Corrinoid adenosyltransferase, here from the Microgenomates group, offers an antibody a mixed surface. Acidic side chains stand beside basic ones on its helices, with greasy patches between them and a short loop at the edge. A binder has to answer each charge with its opposite, yet still bury enough nonpolar surface. Which side chains manage both?

Binding is judged here from computed models of the complex and scores of their interfaces; nothing has been measured.

The target sequence: MSIYTKTGDKGMTSIFGGKRVPKSAIQIEAIGAVDEASSFLGFALGAEVDKTTRKRLSDIQHDLYQLMGYLAGVKLQDKELMARVSFLEKEIDCMEKALPKLTRFILPQGSEASVRLHLARVAVRRAERQVVHFLKNSQEKLAGSATILQYLNRLSDYLFVLARTFNRGEKIT

The starting antibody, heavy chain (HC) and light chain (LC) variable domains: VH: EVQLVESGGGLVQPGKSLKLSCEASGFIISLYHMHWVRQAPGRGLESVAYIIKRTGGTKYADAVKGRFTVSRDNAKNLLFLQMNILKSEDTAMYYCARGEQFLQYWGQGTMVTVSS VL: DIQMTQSPSSLPASLGDRVTINCQASQDTDAPFNWYQQKPGKAPKLLIYYDNILLDGVPSRFSGSGSGRDSSFTISSLESEDIGSYYCQQHYRGTVTFGPGTKLEIK

Here is the predicted structure of the unmutated complex.
Amino acid sequence: MSIYTKTGDKGMTSIFGGKRVPKSAIQIEAIGAVDEASSFLGFALGAEVDKTTRKRLSDIQHDLYQLMGYLAGVKLQDKELMARVSFLEKEIDCMEKALPKLTRFILPQGSEASVRLHLARVAVRRAERQVVHFLKNSQEKLAGSATILQYLNRLSDYLFVLARTFNRGEKIT
Amino acid sequence: EVQLVESGGGLVQPGKSLKLSCEASGFIISLYHMHWVRQAPGRGLESVAYIIKRTGGTKYADAVKGRFTVSRDNAKNLLFLQMNILKSEDTAMYYCARGEQFLQYWGQGTMVTVSS
Amino acid sequence: DIQMTQSPSSLPASLGDRVTINCQASQDTDAPFNWYQQKPGKAPKLLIYYDNILLDGVPSRFSGSGSGRDSSFTISSLESEDIGSYYCQQHYRGTVTFGPGTKLEIK
């Protein structure tokens, strides 16, 4: 069980029972969370989805591979990542125009593709939290950190809306 | 490039109304939480109102509830602040800002002066 | 709802000084602190988010911390372009709250 402290641990964070976790372990956890999100996208690709969706999910897996590199210290190409954020925004906007407006919460249930995309979505949200945790505990400034977080945030929104397109009979709470 | 440009400020008498606009470029406004933050002359920053990404839910500071309304036009990428029943204490620079946990992007502001 | 305080309210300092500005929330919200700079006649500019993460383009002489109800903001060696007002901020349960600000002046 991991316990996050708010003591301003001076480059360290407690995980359990007061034991400090080395920064390399926190880095590995963040990279692993992004990798897990990519694996859940692969799981979603195992469902019946159209060719355009397959291409887009594969391109997103490439983005996540690049993000893992950035978290490991590879130089971020900020303009290229922002272009990916813009692409996700345009796709969300396009899909939402074709969907009924949400006035209530929806449950993440439905077709096989839809439920697998929701699993990927929550994995992306977890990855975002782990990246914040890593950045707070890094002694070195990571260029483009805000852009990385923006991408992950937009990606979770994208996956939510995409899952809706595969489940027109949405179950409302 | 993300840009926010406010407009619609000016001199107005107490009890009157004024509508501020914020034009967003470089992003789709409905996909982000959007805020109005004000600053009275010589004073600090005060959050006034915000609108939640996608759903459009709103929240207001107590001082402006029932008088101010935040809204957006997603097709035109505009954020609005309708200010009714203006009071002298509403005199401030009004900023449009984007963010949730922190406000990374700000406009340069539009000045509203409420006096006789 | 939370209230924020900052100390000092005004801080005259010399070039090259290490300066520290403190911020305190009225209760422990588990929310991180963010720090903004506002130069005279300009809009606020985010410098630090999530207690201690510097936004791109922010010089390394700036730093922040957060623990419990408390946050500090430090300039390790004051430069002339650092003149302005500094604000702490939290987001808690949908509400953005700013501290009252600290005016930093070169003496």

Residues are numbered sequentially along each chain as shown. In the starting model, HC faces the target's Glu89, Asp93, Glu96, Arg154 and Asp157, while LC covers Lys136 and the loop from Lys141 to Gly144. Each mutant below is compared with the current lead, the best design so far.

## HC L31K

What happens when Leu31, in the first heavy-chain loop (CDR-H1), becomes Lys?

Prediction: affinity is much lower, and the current lead stays. Leu31 packs on the target's Glu89 and Ile92, and its backbone hydrogen-bonds to Arg154. The mutant's interface cannot be modelled with confidence, so its new contacts are unknown. A likely reason is that a charged chain poorly replaces a nonpolar one beside Ile92.

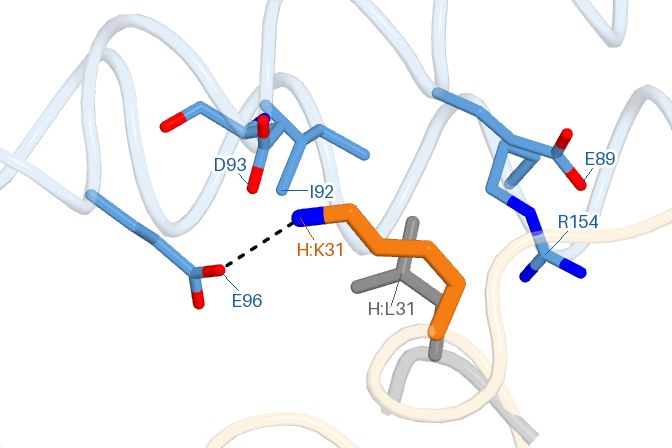
HC L31K with target residues Glu89, Ile92, Asp93, Glu96 and Arg154; the old side chain is gray, the new one orange and the target blue. The close-ups each come from a single predicted structure, whose polar contacts are dashed; the description keeps to bonds found in a majority of the models.

## HC S30R

One position earlier in CDR-H1, what does Arg do in place of Ser30?

Prediction: affinity is higher, and this mutant becomes the current lead. Ser30 has no steady contact with the target. Arg30 forms salt bridges with Asp93 and Glu96 and packs on Glu96. The probable gain is opposite charge: a positive side chain now meets two acids.

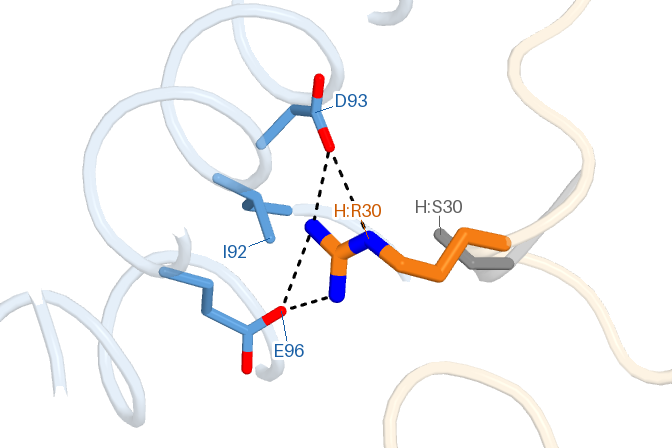
HC S30R with target residues Ile92, Asp93 and Glu96.

## HC I28T, HC R30S, LC R93E

Two changes fall in CDR-H1, one of them returning position 30 to Ser, and the third is in CDR-L3. How does the trio fare?

Prediction: affinity is much lower, so the current lead is kept. Ile28 packs on Glu89, Arg30 holds its two acids, and LC Arg93 touches nothing steadily. No reliable interface emerges for the mutant. Losing the positive charge at position 30 probably hurts, but the three changes cannot be separated.

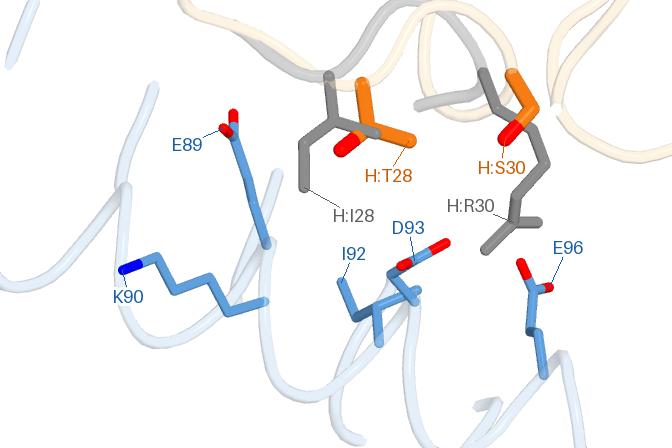
HC I28T and HC R30S with target residues Glu89, Lys90, Ile92, Asp93 and Glu96.

## HC L31I, LC D51S, LC I53E

Leu31 becomes its close relative Ile, while in CDR-L2 Asp51 becomes Ser and Ile53 becomes Glu. Does the interface tolerate this?

Prediction: affinity is far lower, and the current lead remains. Asp51 pairs with the target's Lys136 through a salt bridge, and Ile53 packs on Leu135 and Lys136. The model of the mutant is too uncertain to show what replaces them. Losing Asp51's negative charge beside Lys136 may contribute, though no single change can be blamed.

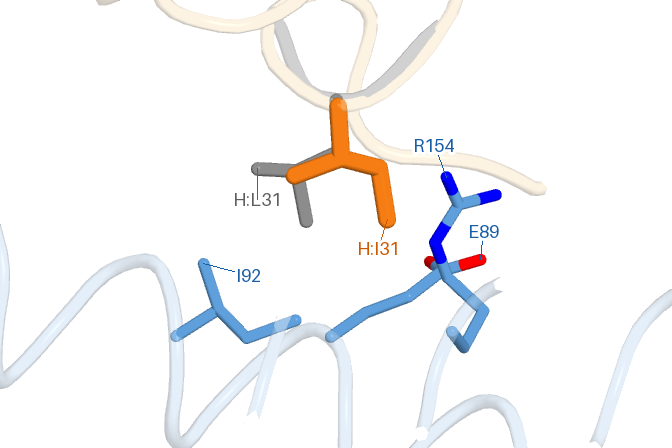
HC L31I, laid onto the earlier design's pose, with target residues Glu89, Ile92 and Arg154.

## LC I53V

What if Ile53 in CDR-L2 is only trimmed, to Val?

Prediction: affinity is lower, and the current lead holds. Both side chains pack on the target's Leu135 and Lys136, so the listed contacts do not account for the drop. Val is smaller, and slightly less buried nonpolar surface is one possible reason.

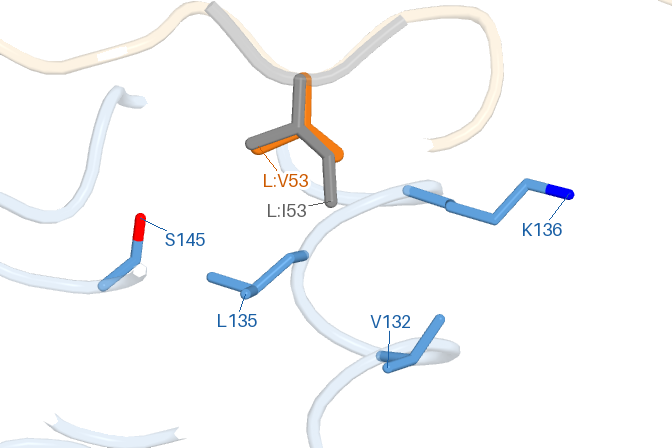
LC I53V with target residues Val132, Leu135, Lys136 and Ser145.

## HC F27Y, HC L31E, LC N52Y

Here Phe27 gains a hydroxyl, Leu31 becomes acidic, and Asn52 in CDR-L2 becomes a large aromatic. What follows?

Prediction: affinity drops sharply, leaving the current lead in place. Phe27 only grazes Glu89, whereas Leu31 packs on Glu89 and Ile92. The Asn52 side chain hydrogen-bonds to the backbone of Lys136. The mutant's own contacts cannot be trusted. Glu31 would put a negative charge near Glu89, a plausible source of repulsion, but the changes came together.

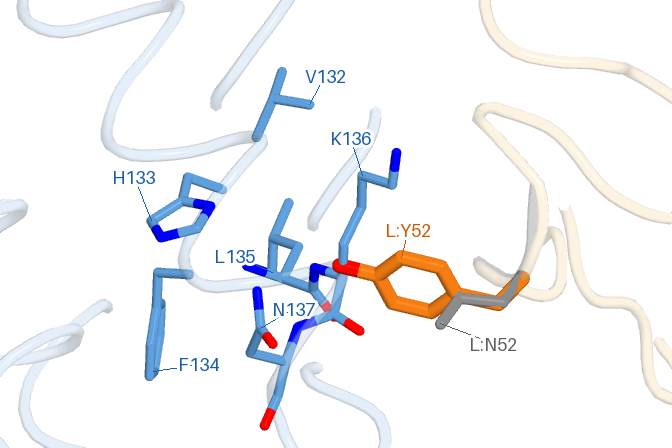
LC N52Y, laid onto the earlier design's pose, with target residues Val132, His133, Phe134, Leu135, Lys136 and Asn137.

## HC G56S, HC F102Y, LC P32D

These changes are spread over CDR-H2, CDR-H3 and CDR-L1. Do they help together?

Prediction: affinity is higher, and all three changes carry forward in a new current lead. Neither Ser56 nor Tyr102 gains a steady contact. LC Asp32, where Pro made none, forms a salt bridge with the target's Lys136, and the unchanged HC Tyr32 gains a hydrogen bond to Arg154. Asp32's charge is the clearest candidate for the gain, though no mutant isolates it.

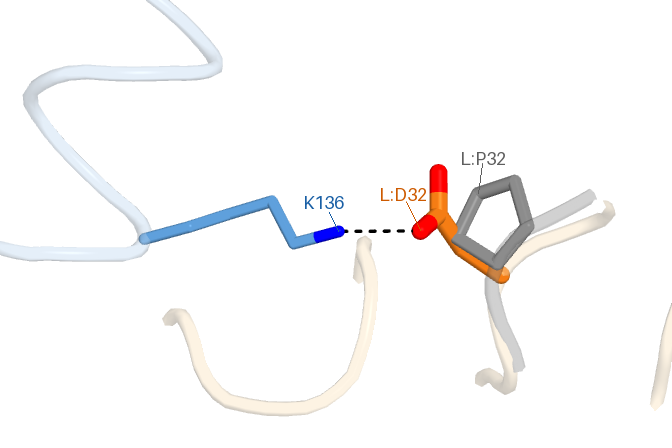
LC P32D with target residue Lys136.

## LC D32P, LC D51V, LC L55I

What if position 32 goes back to Pro while two CDR-L2 residues, Asp51 and Leu55, turn to Val and Ile?

Prediction: affinity is lower, and the current lead is unchanged. Asp32 and Asp51 both form salt bridges with Lys136. Pro32 has no steady contact, and Val51 hardly reaches the lysine. Leu55's slight touch on Ala146 also disappears. Leaving Lys136 without either acidic partner probably matters, but the shares of the three changes are unknown.

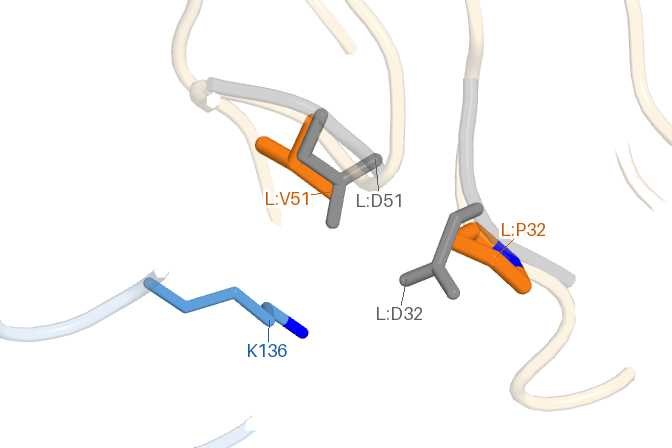
LC D51V and LC D32P with target residue Lys136.

## HC L31N, HC Y32R, LC Y50V

Now two neighbors in CDR-H1 become polar or charged, and Tyr50 in CDR-L2 shrinks to Val. Can the site absorb it?

Prediction: affinity is much lower, so the mutant is set aside. In the current lead, HC Tyr32 hydrogen-bonds to Glu89, Gln150 and Arg154 and packs on Glu89 and Arg154, while LC Tyr50 packs on Val132 and Lys136. The mutant yields no dependable interface. Arg32 would sit near the target's Arg154, where like charges may repel, but this remains one suspect among three changes.

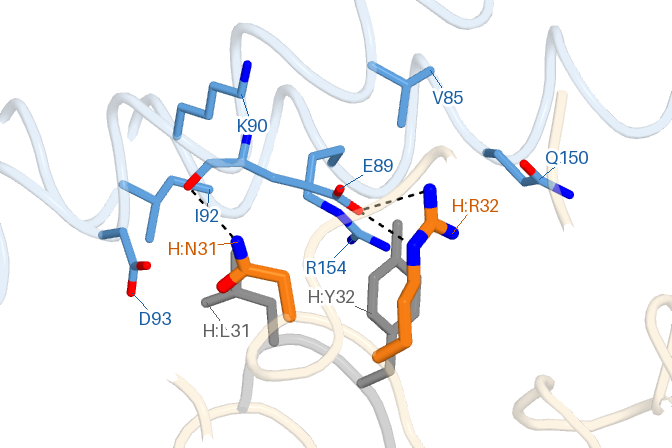
HC Y32R and HC L31N with target residues Val85, Glu89, Lys90, Ile92, Asp93, Gln150 and Arg154.

## HC R30G, HC Y32F, LC Y49H

What happens when Arg30 loses its side chain, Tyr32 its hydroxyl, and framework residue LC Tyr49 becomes His?

Prediction: affinity is lower, and the current lead survives. Gly30 makes no steady contact, so the salt bridges to Asp93 and Glu96 vanish. Phe32 still packs on Glu89 and Arg154 but loses Tyr's hydrogen bonds. LC His49 loses those to Ser145 and the Ala146 backbone. HC Arg54 gains packing on Glu96 and Phe160, while the backbone hydrogen bonds of Ile28 and Leu31 are lost. The lost polar contacts likely outweigh the gain, without showing which change costs most.

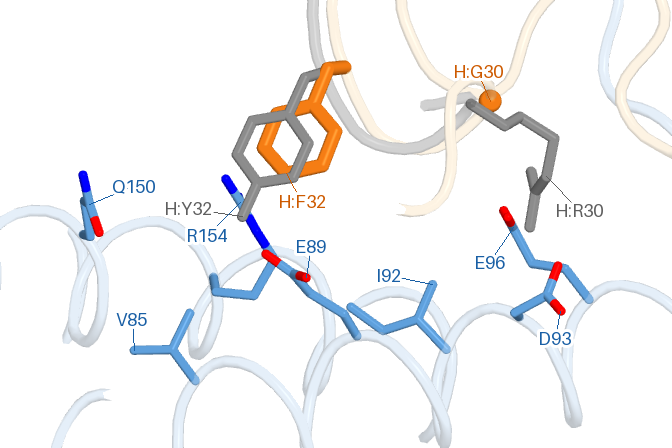
HC Y32F and HC R30G with target residues Val85, Glu89, Ile92, Asp93, Glu96, Gln150 and Arg154.

## HC I29L, LC A31D, LC T95S

One change each in CDR-H1, CDR-L1 and CDR-L3: what do they do as a set?

Prediction: affinity is higher, and the set is carried into a new current lead. None of these positions has a steady target contact before or after, so the contacts do not explain the gain, nor can it be assigned to one change.

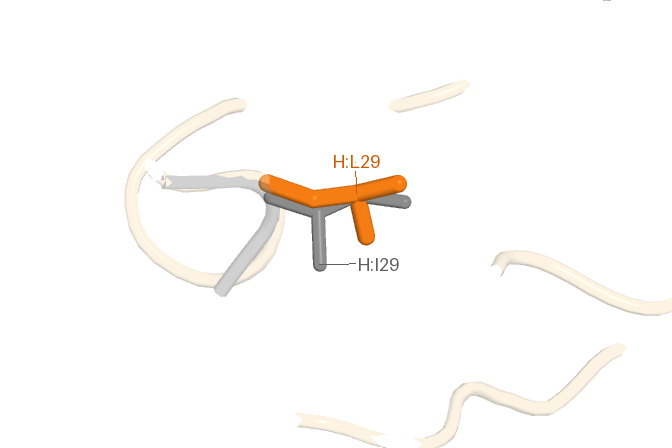
HC I29L, with no target residue close enough to be drawn.

## HC R54S

In CDR-H2, can the short, neutral Ser stand in for Arg54?

Prediction: affinity is lower, and the current lead stands. Arg54 forms salt bridges with the target's Glu96 and Asp157; Ser54 merely brushes Glu96. The loss of positive charge between two acids is the likely reason.

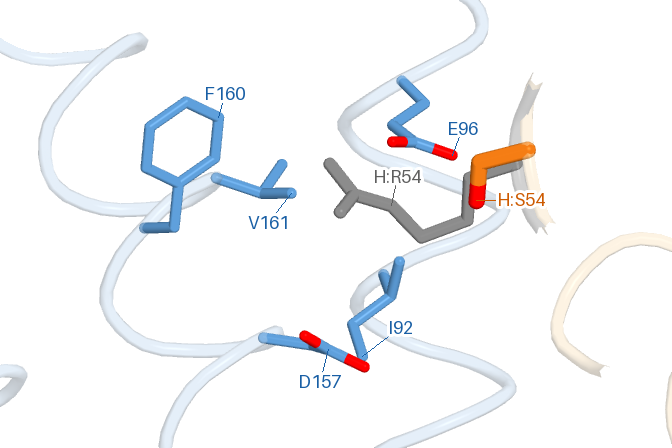
HC R54S with target residues Ile92, Glu96, Asp157, Phe160 and Val161.

## HC R54K

Then is positive charge alone enough, if Arg54 becomes Lys?

Prediction: affinity is again lower, and the current lead does not change. Lys54 keeps the salt bridge with Glu96 but not the one with Asp157. Charge seems to be only part of the need; the side chain must also engage both acids.

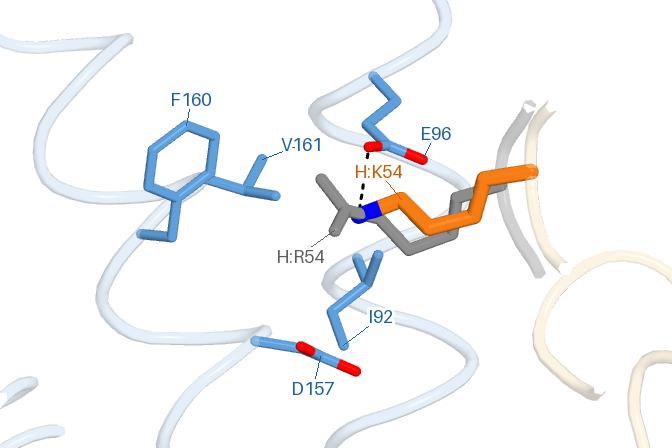
HC R54K with target residues Ile92, Glu96, Asp157, Phe160 and Val161.

## HC F27L, HC R98N, LC L55D

These changes touch CDR-H1, CDR-H3 and CDR-L2. What does the combination do?

Prediction: affinity is lower, and the current lead is retained. The slight touches of Phe27 on Glu89 and Arg98 on Gln150 disappear. LC Leu55's backbone hydrogen bond to Lys141 gives way to a faint touch on Ala146. Backbone hydrogen bonds from HC Ile28 and Leu31 are also lost, as is LC Asp56's packing on Ala143. This broad loosening fits the result, but its source cannot be singled out.

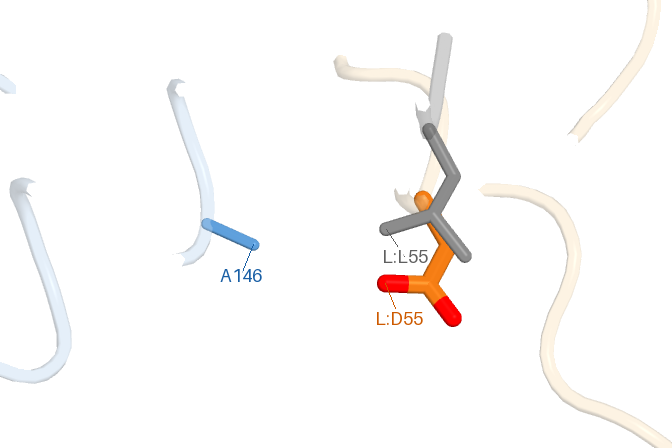
LC L55D with target residue Ala146.

## HC F27L, HC R54W, LC Y49F

Could a big aromatic at position 54 do the job instead, alongside Leu27 and an LC Tyr49 stripped of its hydroxyl?

Prediction: affinity is lower, so the current lead stays. Trp54 packs on Ile92, Glu96, Asp157 and Val161 but forms no salt bridge. LC Phe49 still packs on Ala146 without Tyr's hydrogen bonds, and Leu27 grazes Glu89 as Phe27 did. LC Tyr50 gains packing on Leu149, while HC Ile28 loses its backbone hydrogen bond to Glu89. Extra packing probably does not repay the lost polar contacts, though the changes are not separated.

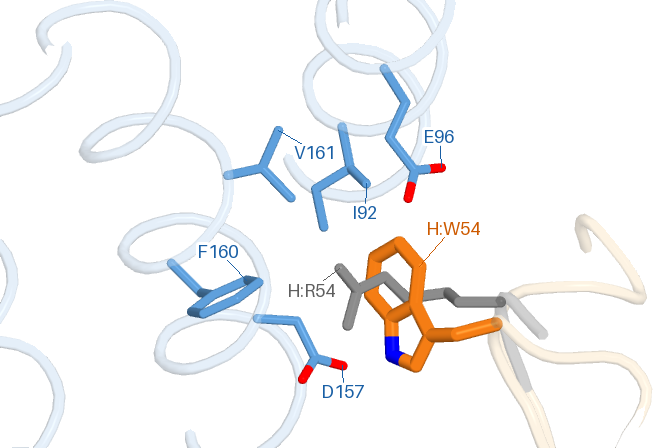
HC R54W with target residues Ile92, Glu96, Asp157, Phe160 and Val161.

## The best design

Which design finishes ahead? It is the mutant that added HC I29L, LC A31D and LC T95S to the earlier HC S30R, HC G56S, HC F102Y and LC P32D. Its predicted affinity is much higher than the start's, and its interface is modelled with confidence.

The final sequence: VH: EVQLVESGGGLVQPGKSLKLSCEASGFILRLYHMHWVRQAPGRGLESVAYIIKRTSGTKYADAVKGRFTVSRDNAKNLLFLQMNILKSEDTAMYYCARGEQYLQYWGQGTMVTVSS VL: DIQMTQSPSSLPASLGDRVTINCQASQDTDDDFNWYQQKPGKAPKLLIYYDNILLDGVPSRFSGSGSGRDSSFTISSLESEDIGSYYCQQHYRGSVTFGPGTKLEIK

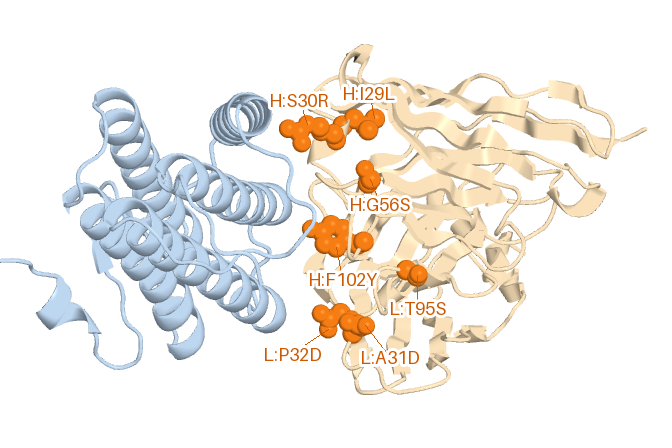
The whole final complex, target pale blue and binder pale orange, with side chains that differ from the start as orange spheres.

## What this target wants

What do the predictions favor? On HC, they favor positive side chains facing the acids: Arg30 for Asp93 and Glu96, and Arg54 for Glu96 and Asp157. Arg30 has direct support from a single change. At position 54, Ser and Lys each fall short alone, and Trp does so in company.

Between these charges, Leu31 looks hard to replace. Lys fails alone; Ile, Glu and Asn fail only within groups, so their own costs are uncertain. HC Tyr32 and LC Tyr49 are best kept as Tyr, which both packs and hydrogen-bonds, though their changes were never tested singly.

On LC, Lys136 calls for acidic partners, Asp32 and Asp51, with Asn52 bonding to its backbone; this evidence too comes from combined changes. Ile53 should keep its full nonpolar size, since even Val is predicted to be weaker.

What should be avoided? Chiefly, removing the charges that answer the target's own, placing like charges together, and trading polar contacts for bulk. The gain from the last accepted set remains unexplained, a reminder that contacts do not tell the whole story.